# Mutating a nanobody against a Cylindrospermopsis DUF4168 protein

The target is a DUF4168 domain-containing protein from Cylindrospermopsis: MLSKLSKFPLLSIFTAASLIFTFPLNANGQNPAITSSEITNYAQTVMIMEPKRQQAFKEIKTLINTRAIPTIICNDANSIKFLPISAQKIAINYCNEYEETVSQHSLTVDRFNQITAEINNNSVLKERVQKLIMEKMGL

The starting nanobody, numbered sequentially along the chain, is: QLQLVESGGGLVQAGGSMRLSCAASGSIPPPMAGWHRQAPGKQRELVAAILAIFTFYDDSVKGRFTISRDNTKNTVYLQMNSLKVEDTAVYYCARYVLGDGITTYWGQGTQVTVSS

In silico complex, binder last:
Amino acid sequence: MLSKLSKFPLLSIFTAASLIFTFPLNANGQNPAITSSEITNYAQTVMIMEPKRQQAFKEIKTLINTRAIPTIICNDANSIKFLPISAQKIAINYCNEYEETVSQHSLTVDRFNQITAEINNNSVLKERVQKLIMEKMGL
Amino acid sequence: QLQLVESGGGLVQAGGSMRLSCAASGSIPPPMAGWHRQAPGKQRELVAAILAIFTFYDDSVKGRFTISRDNTKNTVYLQMNSLKVEDTAVYYCARYVLGDGITTYWGQGTQVTVSS
């Protein structure tokens, strides 16, 4: 894992939309069941954000050409503040678009991240989201 | 502007393995990608896809084929293991652009022939 990031594209290893790699443990207590409308909103958010995520990664990679790209977590200032200033601006802009897009699809950032975590641990839910994305792509 | 070039096809014995590659030209190729195949006399069918953070596999290839992407090389791969004669087809890579509808960009195709 401590190799150069140019050999480990973030997308090829793990799947979370804007929270690359690691996600927090779920909160204590009972989580509300995920509704069909939330699945639809989640899928649309993921589809819209993926091109933006790839673009931001490529621009940051160009700016830190000879350095490994650290994992960037939008709600973790420490993951951003050690980047060069120009790369910080790209990361902040991406994270603002992420929050806006999640909100435009009737989710909170916390709920989006909770759904992501549940998809990683629930193959039936993962297949439902995957099938919906396939349908929206006409595949 | 966007051009997709497949490589890696050819003749292989049943039970063998082969890796297809699809290099994309252009500064920022669409990240959603897939492999389709068309056997003689049949319609083109989806084999595998990377759609955002998800992968899809046709049931006939699950466990045998693996799609992957290297964004630093703008290249999508299809690793095909345990090949069967029925996998014989022209394999096309695709990139998908989501807008008001879906636009699909196709490669020219590469022949895969599996002999018994």
């Amino acid at each position: 894992m401590l190799s150069k990031l140019s050999k480990f594209p973030l997308l090829s290893i793990f799947t979370a939309a804007s929270l690359i790699f690691t996600f927090p443990l779920n909160a204590n207590g009972q989580n509300p069941a995920i509704t069909s409308s939330e699945i639809t909103n989640y899928a649309q958010t993921v589809m819209i954000m993926e091109p933006k995520r790839q673009q931001a990664f490529k621009e940051i990679k160009t700016l830190i050409n000879t350095r490994a790209i650290p994992t960037i977590i939008c709600n973790d200032a420490n993951s951003i503040k050690f980047l060069p200033i120009s790369a910080q601006k790209i990361a902040i802009n991406y994270c603002n678009e992420y929050e806006e897009t999640v909100s435009q699809h009737s989710l909170t950032v916390d709920r989006f991240n909770q759904i992501t975590a549940e998809i990683n641990n629930n193959s039936v839910l993962k297949e439902r989201v995957q099938k919906l994305i396939m349908e929206k792509m006409g595949l | 502007q966007l051009q997709l070039v497949e490589s890696g096809g050819g003749l292989v014995q049943a039970g063998g393995s082969m890796r297809l590659s699809c290099a994309a030209s252009g500064s920022i190729p669409p990240p959603m990608a897939g492999w389709h195949r068309q056997a003689p006399g049949k319609q083109r069918e989806l084999v595998a896809a990377i759609l955002a953070i998800f992968t899809f596999y046709d049931d006939s290839v699950k466990g045998r084929f693996t799609i992957s992407r290297d964004n630093t090389k703008n290249t999508v791969y299809l690793q095909m293991n345990s090949l069967k004669v029925e996998d014989t087809a022209v394999y096309y890579c695709a990139r998908y652009v989501l807008g008001d509808g879906i636009t699909t960009y196709w490669g020219q195709g590469t022949q895969v022939t599996v002999s018994s």

All structures and binding outcomes here come from computed predictions, not measurements.

1. The first variant combines L51W and T55G in CDR2. The binder's L51 rests against target I133, M134, M137 and L139, while the backbone of T55 hydrogen-bonds to target Q130. Predicted affinity falls, so the starting design remains the parent sequence. The variant cannot be placed on the target with confidence. Tryptophan may be too bulky for the leucine's space, or glycine may loosen the loop, but the two effects cannot be separated here.

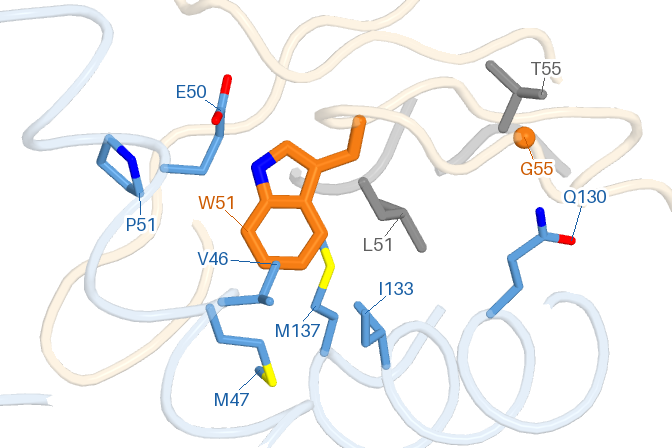
L51W and T55G are shown with old side chains in gray, new ones in orange, and target residues, including M47, Q130, I133 and M137, in blue. Dashes in these pictures mark polar contacts in a single prediction; the text follows the consensus of the predictions, so the two can differ.

2. Next, S27R in CDR1 is paired with F54L in CDR2. S27 makes a backbone hydrogen bond to target K58, and the F54 ring lies among target I119, K126, V129, Q130 and I133. The pair ranks worse than the parent sequence and is dropped. No reliable pose emerges. Arginine could be repelled by the target's K58, and leucine could leave some of the ring's space empty.

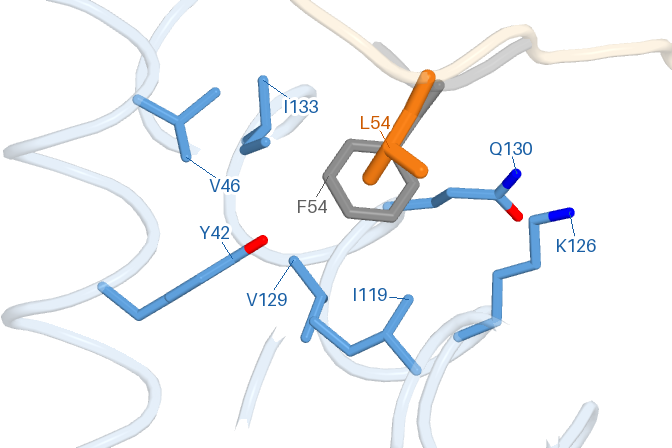
F54L is drawn among target residues including I119, K126, V129, Q130 and I133.

3. I102D puts an acidic side chain in CDR3, replacing an isoleucine that touches target M137. Predicted affinity is essentially unchanged, and the mutation is not kept. The aspartate finds no consistent partner, and the binder's framework residue L46 loses contact with target M134 and L139. This suggests that neither those contacts nor the isoleucine's contributes much in this design.

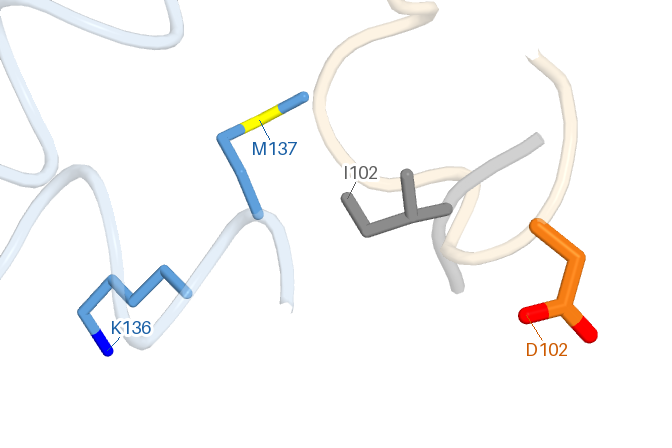
I102D appears beside target K136 and M137.

4. F54L is now made alone, removing the aromatic ring that meets target I119, K126, V129, Q130 and I133. The result is a predicted loss, and the binder keeps F54. Again there is no dependable pose to inspect. Leucine is hydrophobic too, so the ring's size or flat shape probably matters. This mutation could account for the loss in variant 2, although the effect of S27R alone remains unknown.

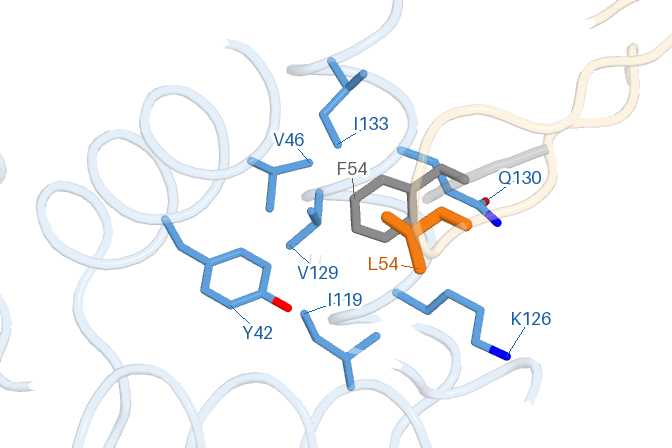
F54L is shown with target Y42, V46, I119, K126, V129, Q130 and I133.

5. I102V trims a single carbon from the CDR3 side chain that contacts target M137. Predicted affinity rises, and I102V becomes part of the parent sequence. Valine still reaches target M137, while binder L46 no longer touches target L139. A smaller hydrophobic group may fit more comfortably beside the methionine, but the contacts do not really explain the gain.

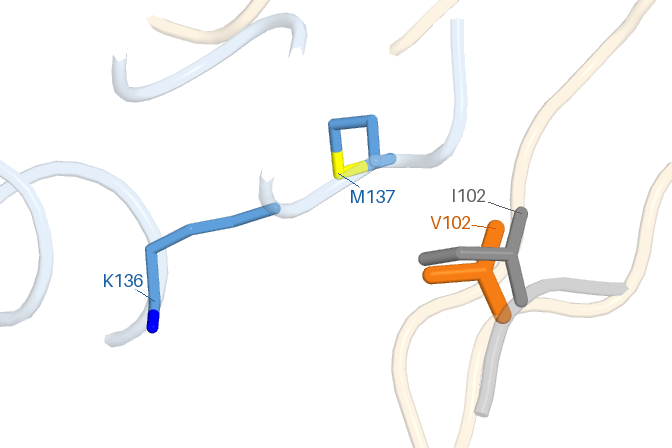
I102V is drawn next to target K136 and M137.

6. M32K introduces a positive charge in CDR1, where the parent sequence's methionine lies against target M47 and M137. Predicted affinity decreases sharply, so M32 stays. The prediction gives no trustworthy arrangement of the complex. Lysine is long and flexible like methionine, but burying its charged tip against nonpolar side chains is costly, which is the likely problem here.

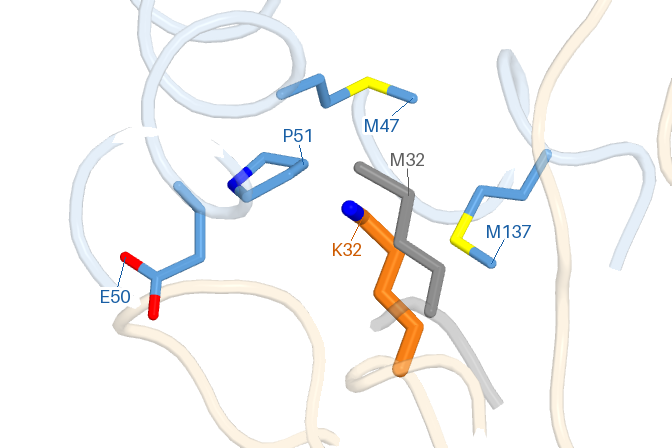
M32K is shown near target M47, E50, P51 and M137.

7. F54W enlarges the CDR2 ring that sits against target I119, K126, V129, Q130 and I133. This variant ranks worse and is set aside. Tryptophan keeps the contacts with target V129, Q130 and I133 and reaches Y42 and V46, but gives up I119 and K126. Being aromatic is apparently not enough, as the larger ring seems to sit differently in a site that suits phenylalanine.

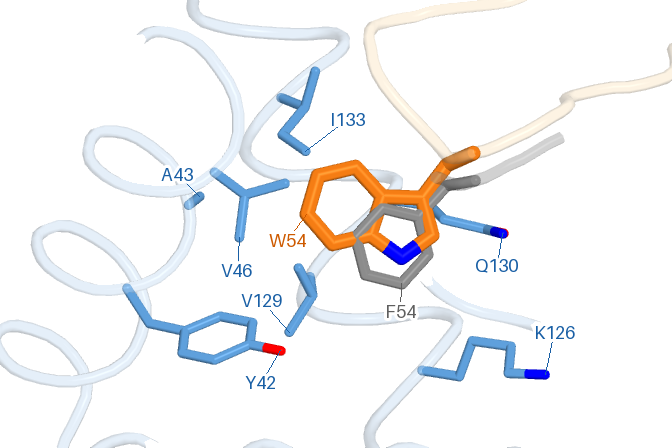
F54W appears with target residues including Y42, V46, V129, Q130 and I133.

8. F54Q and T55Q place adjacent glutamines in CDR2. They replace the ring that contacts the target patch around I119, V129 and I133, and the threonine whose backbone bonds to target Q130. A large predicted loss follows, and neither mutation is retained. Where the binder would sit is uncertain. A polar amide is probably a poor substitute for the ring on this largely nonpolar patch, though T55Q may share the blame.

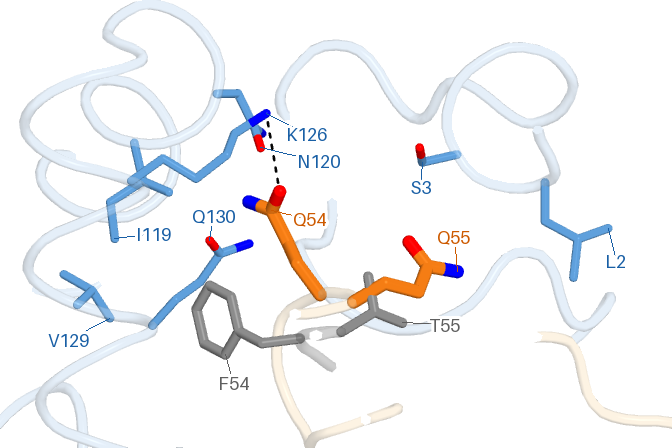
F54Q and T55Q are drawn with target residues including I119, N120, K126, V129 and Q130.

9. P30Y and P31V replace consecutive prolines in CDR1. P30 has no regular contact with the target, whereas P31 touches target E50, P51 and Q54. Predicted affinity is much higher, and both mutations join I102V in the parent sequence. The binder settles into a different pose, with Y30 lying against target Q54 and hydrogen-bonding to it through the backbone, and V31 meeting target M47 and M137. Binder S27, P29 and M32 gain packing against target K58, P51 and M134, respectively, while binder L51, A52 and L98 lose it against target I133, E50 and M47. Proline restricts the backbone and has no amide hydrogen to donate, so replacing these two may let the loop fit the helical surface more closely. The gain belongs to the pair, since neither mutation is made alone.

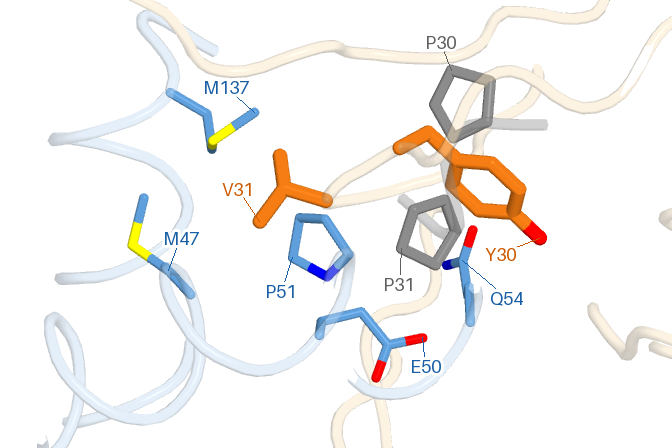
P30Y and P31V are shown with target M47, E50, P51, Q54 and M137, with the old binder laid onto the new pose.

10. F56Y adds a hydroxyl to the CDR2 ring that rests on target M134. Against the updated parent sequence, predicted affinity falls steeply, and F56 is retained. Tyrosine still touches target M134, but the binder moves. Its Y30 loses the hydrogen bond to target Q54, and its S27 and V31 come away from target K58 and M47. Accommodating the hydroxyl may disturb the placement of CDR1, and new contacts, such as binder M32 with target M47, apparently do not compensate.

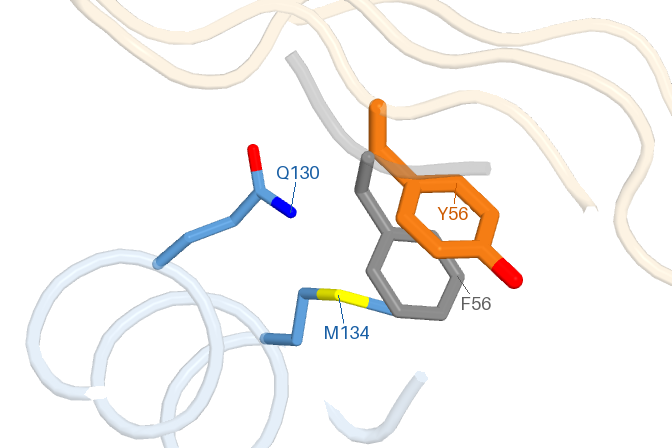
F56Y appears beside target Q130 and M134.

11. This variant combines P29G in CDR1 with F56Y. In the parent sequence, P29 contacts target P51 and F56 contacts target M134. The combination ranks far worse and is discarded. Glycine only grazes target Q55, while tyrosine meets target Q130 and M134. The pose changes, and binder S27, Y30 and V31 lose the same interactions as in variant 10. Because F56Y alone already gives a large predicted loss, the glycine's own effect is unclear, beyond its failure to rescue the design.

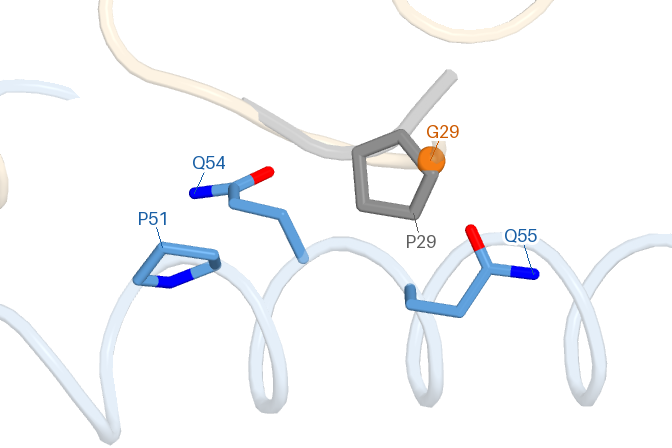
P29G is drawn near target P51, Q54 and Q55.

12. F56I exchanges the ring on target M134 for a branched aliphatic side chain. Predicted affinity is much lower, leaving the parent sequence as it is. Isoleucine touches target Q130 and M134, but in the altered pose binder S27 and P29 separate from target K58 and P51, and binder Y30 loses its backbone hydrogen bond. Both tyrosine and isoleucine keep the local methionine contact, so phenylalanine's role may be to hold the whole binder at a particular angle.

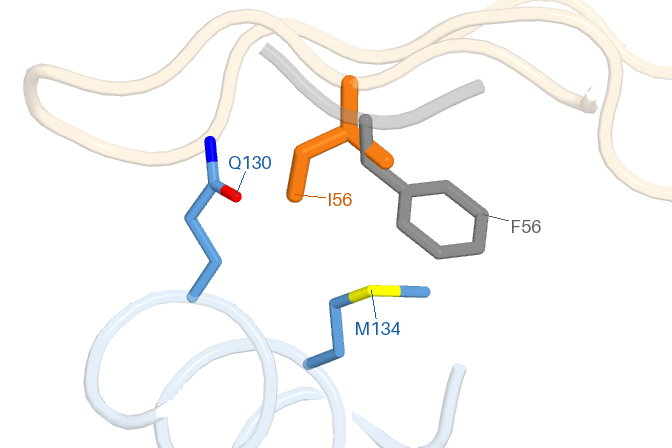
F56I is shown with target Q130 and M134.

13. F54L is tried in the current parent sequence, where the ring contacts target Y42 and V46 as well as I119, K126, V129, Q130 and I133. Predicted affinity decreases, and the mutation is not carried forward. Leucine makes only glancing contact with target I119, V129 and I133. The binder also shifts, taking its A49 off target M134 and its L51 off target M47. The sparse contacts support the idea that leucine underfills this site.

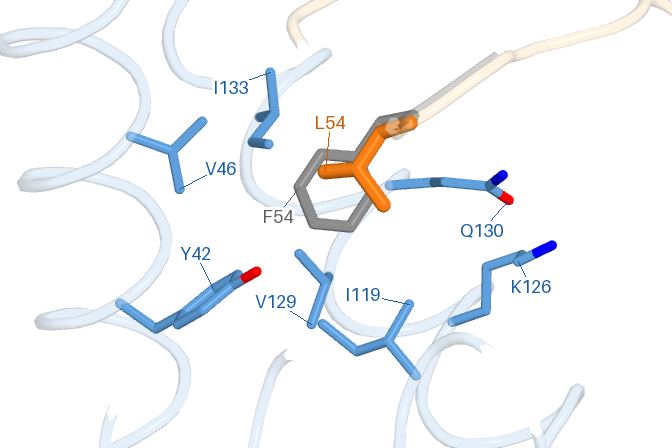
F54L is drawn among target Y42, V46, I119, K126, V129, Q130 and I133.

14. Y30T shortens the CDR1 residue that both lies against target Q54 and bonds to it through the backbone. The outcome is a large predicted loss, so Y30 remains. Threonine scarcely reaches target Q54, and the hydrogen bond is gone. As the pose changes, binder V31 leaves target M47 for E50 and Q54, and binder S27 and P29 lose their packing. The tyrosine side chain probably helps position the loop, which would explain how a side-chain mutation can cost a backbone bond.

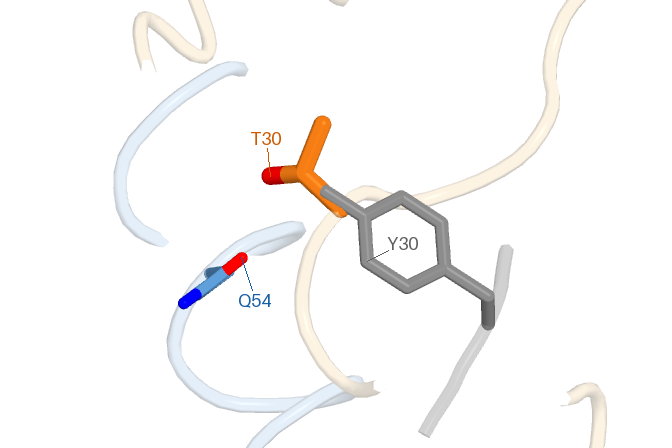
Y30T appears beside target Q54, with the old binder superimposed on the new pose.

15. F54N puts a small amide in place of the ring that spans the target site from Y42 and V46 to I119, V129 and I133. Predicted affinity falls a long way, and the parent sequence is unchanged. Asparagine merely brushes target K126 and Q130. The binder repositions, with its L51 gaining target M134 and M137 while CDR1 loses its contact with target P51 and its hydrogen bond to target Q54. Giving up both bulk and hydrophobicity plausibly explains why asparagine fares worse than leucine.

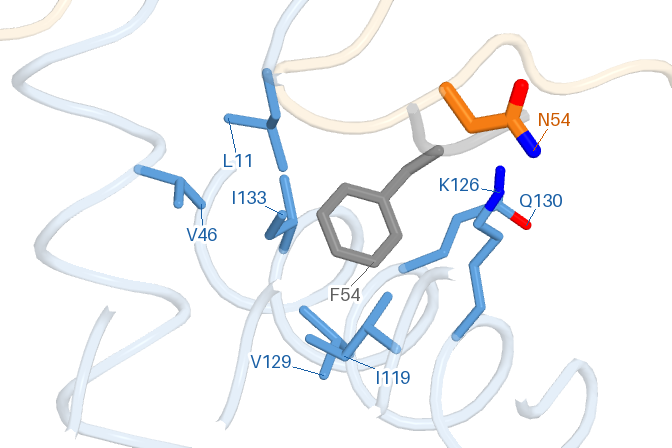
F54N is shown with target residues including V46, I119, K126, Q130 and I133.

16. L51V and T55L are made together in CDR2. L51 now contacts target M47, and T55 still bonds to target Q130 through its backbone. The variant ranks far worse, and both mutations are dropped. L55 preserves the backbone bond, while V51 moves over to target I133, M134 and M137. In the shifted pose, binder S27 and V31 lose target K58 and M47, and the hydrogen bond from binder Y30 breaks. Displacement of CDR1 is a likely cause, but it cannot be assigned to either mutation.

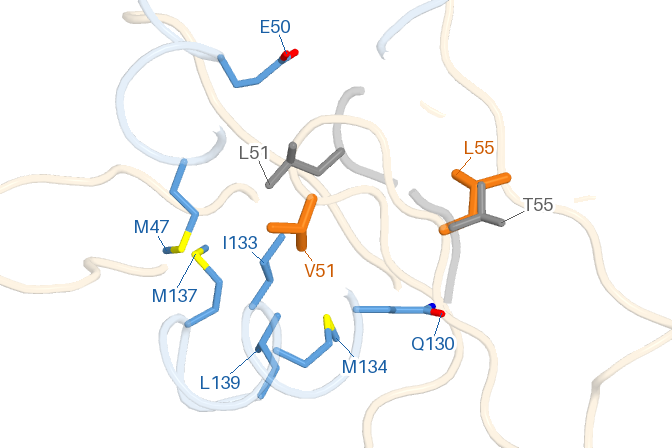
L51V and T55L are drawn with target residues including M47, Q130, I133, M134 and M137.

17. A49Q and A52N replace two CDR2 alanines with amides. A49 sits against target M134, and A52 lightly touches target V46 and E50. Predicted affinity is lower, so the alanines are kept. Q49 hydrogen-bonds to target Q130, and N52 both packs against and hydrogen-bonds to target E50. However, the pose moves, and binder M32, L51 and F54 lose target M137, M47 and V129, respectively, although M32 and L51 find other partners. The new hydrogen bonds may not repay the cost of shedding water and rearranging the nonpolar packing.

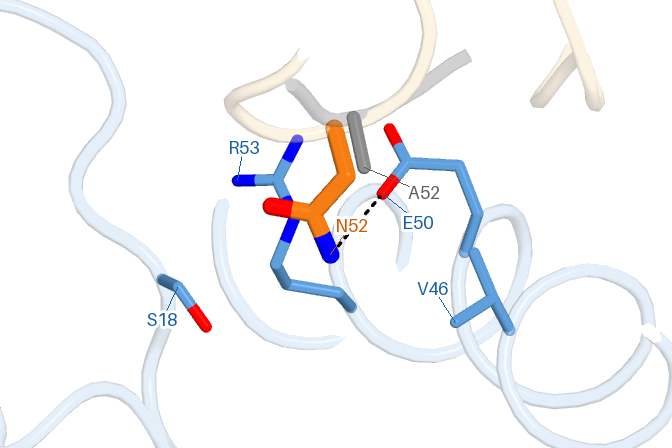
A52N appears with target S18, V46, E50 and R53.

The best design overall carries P30Y, P31V and I102V. Its interface is modelled with confidence, and its predicted affinity is far higher than that of the starting nanobody.

Its sequence is: QLQLVESGGGLVQAGGSMRLSCAASGSIPYVMAGWHRQAPGKQRELVAAILAIFTFYDDSVKGRFTISRDNTKNTVYLQMNSLKVEDTAVYYCARYVLGDGVTTYWGQGTQVTVSS

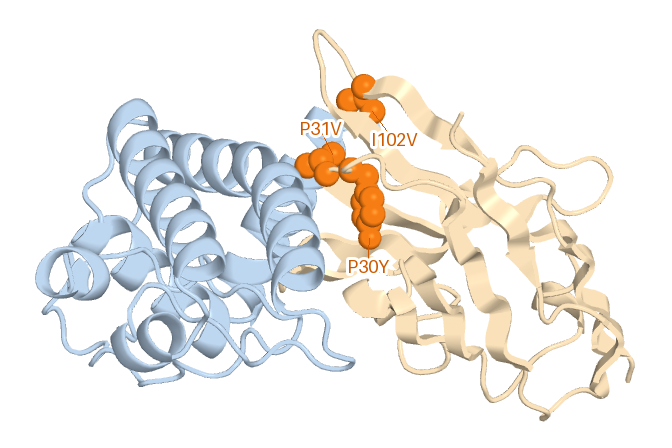
The final complex is shown with the target in pale blue, the binder in pale orange, and the side chains that differ from the start as orange spheres.

For this target, the predictions favor two phenylalanines in CDR2. Binder F54 fills the site formed by target Y42, V46, I119, K126, V129, Q130 and I133, where smaller, larger and polar replacements all rank worse. Binder F56 rests on target M134 and tolerates neither tyrosine nor isoleucine. Between them, the backbone of T55 bonds to target Q130.

In CDR1, the favored arrangement is tyrosine at position 30 against target Q54, followed by hydrophobic V31 and M32 on the patch formed by target M47, M134 and M137. Binder A49, L51, Y96 and V102 also cover these methionines, with valine preferred over isoleucine or aspartate at 102. The binder's framework R69 forms a salt bridge with target E50, though no variant tests its importance.

The predictions argue against lysine at binder position 32, the original proline pair at 30 and 31, and paired amides at 49 and 52. They also favor preserving the pose as a whole. Once binder Y30 is present, every large predicted loss comes with the loss of its backbone bond to target Q54 and of binder S27's contact with target K58, so check CDR1 even when the mutation lies in CDR2.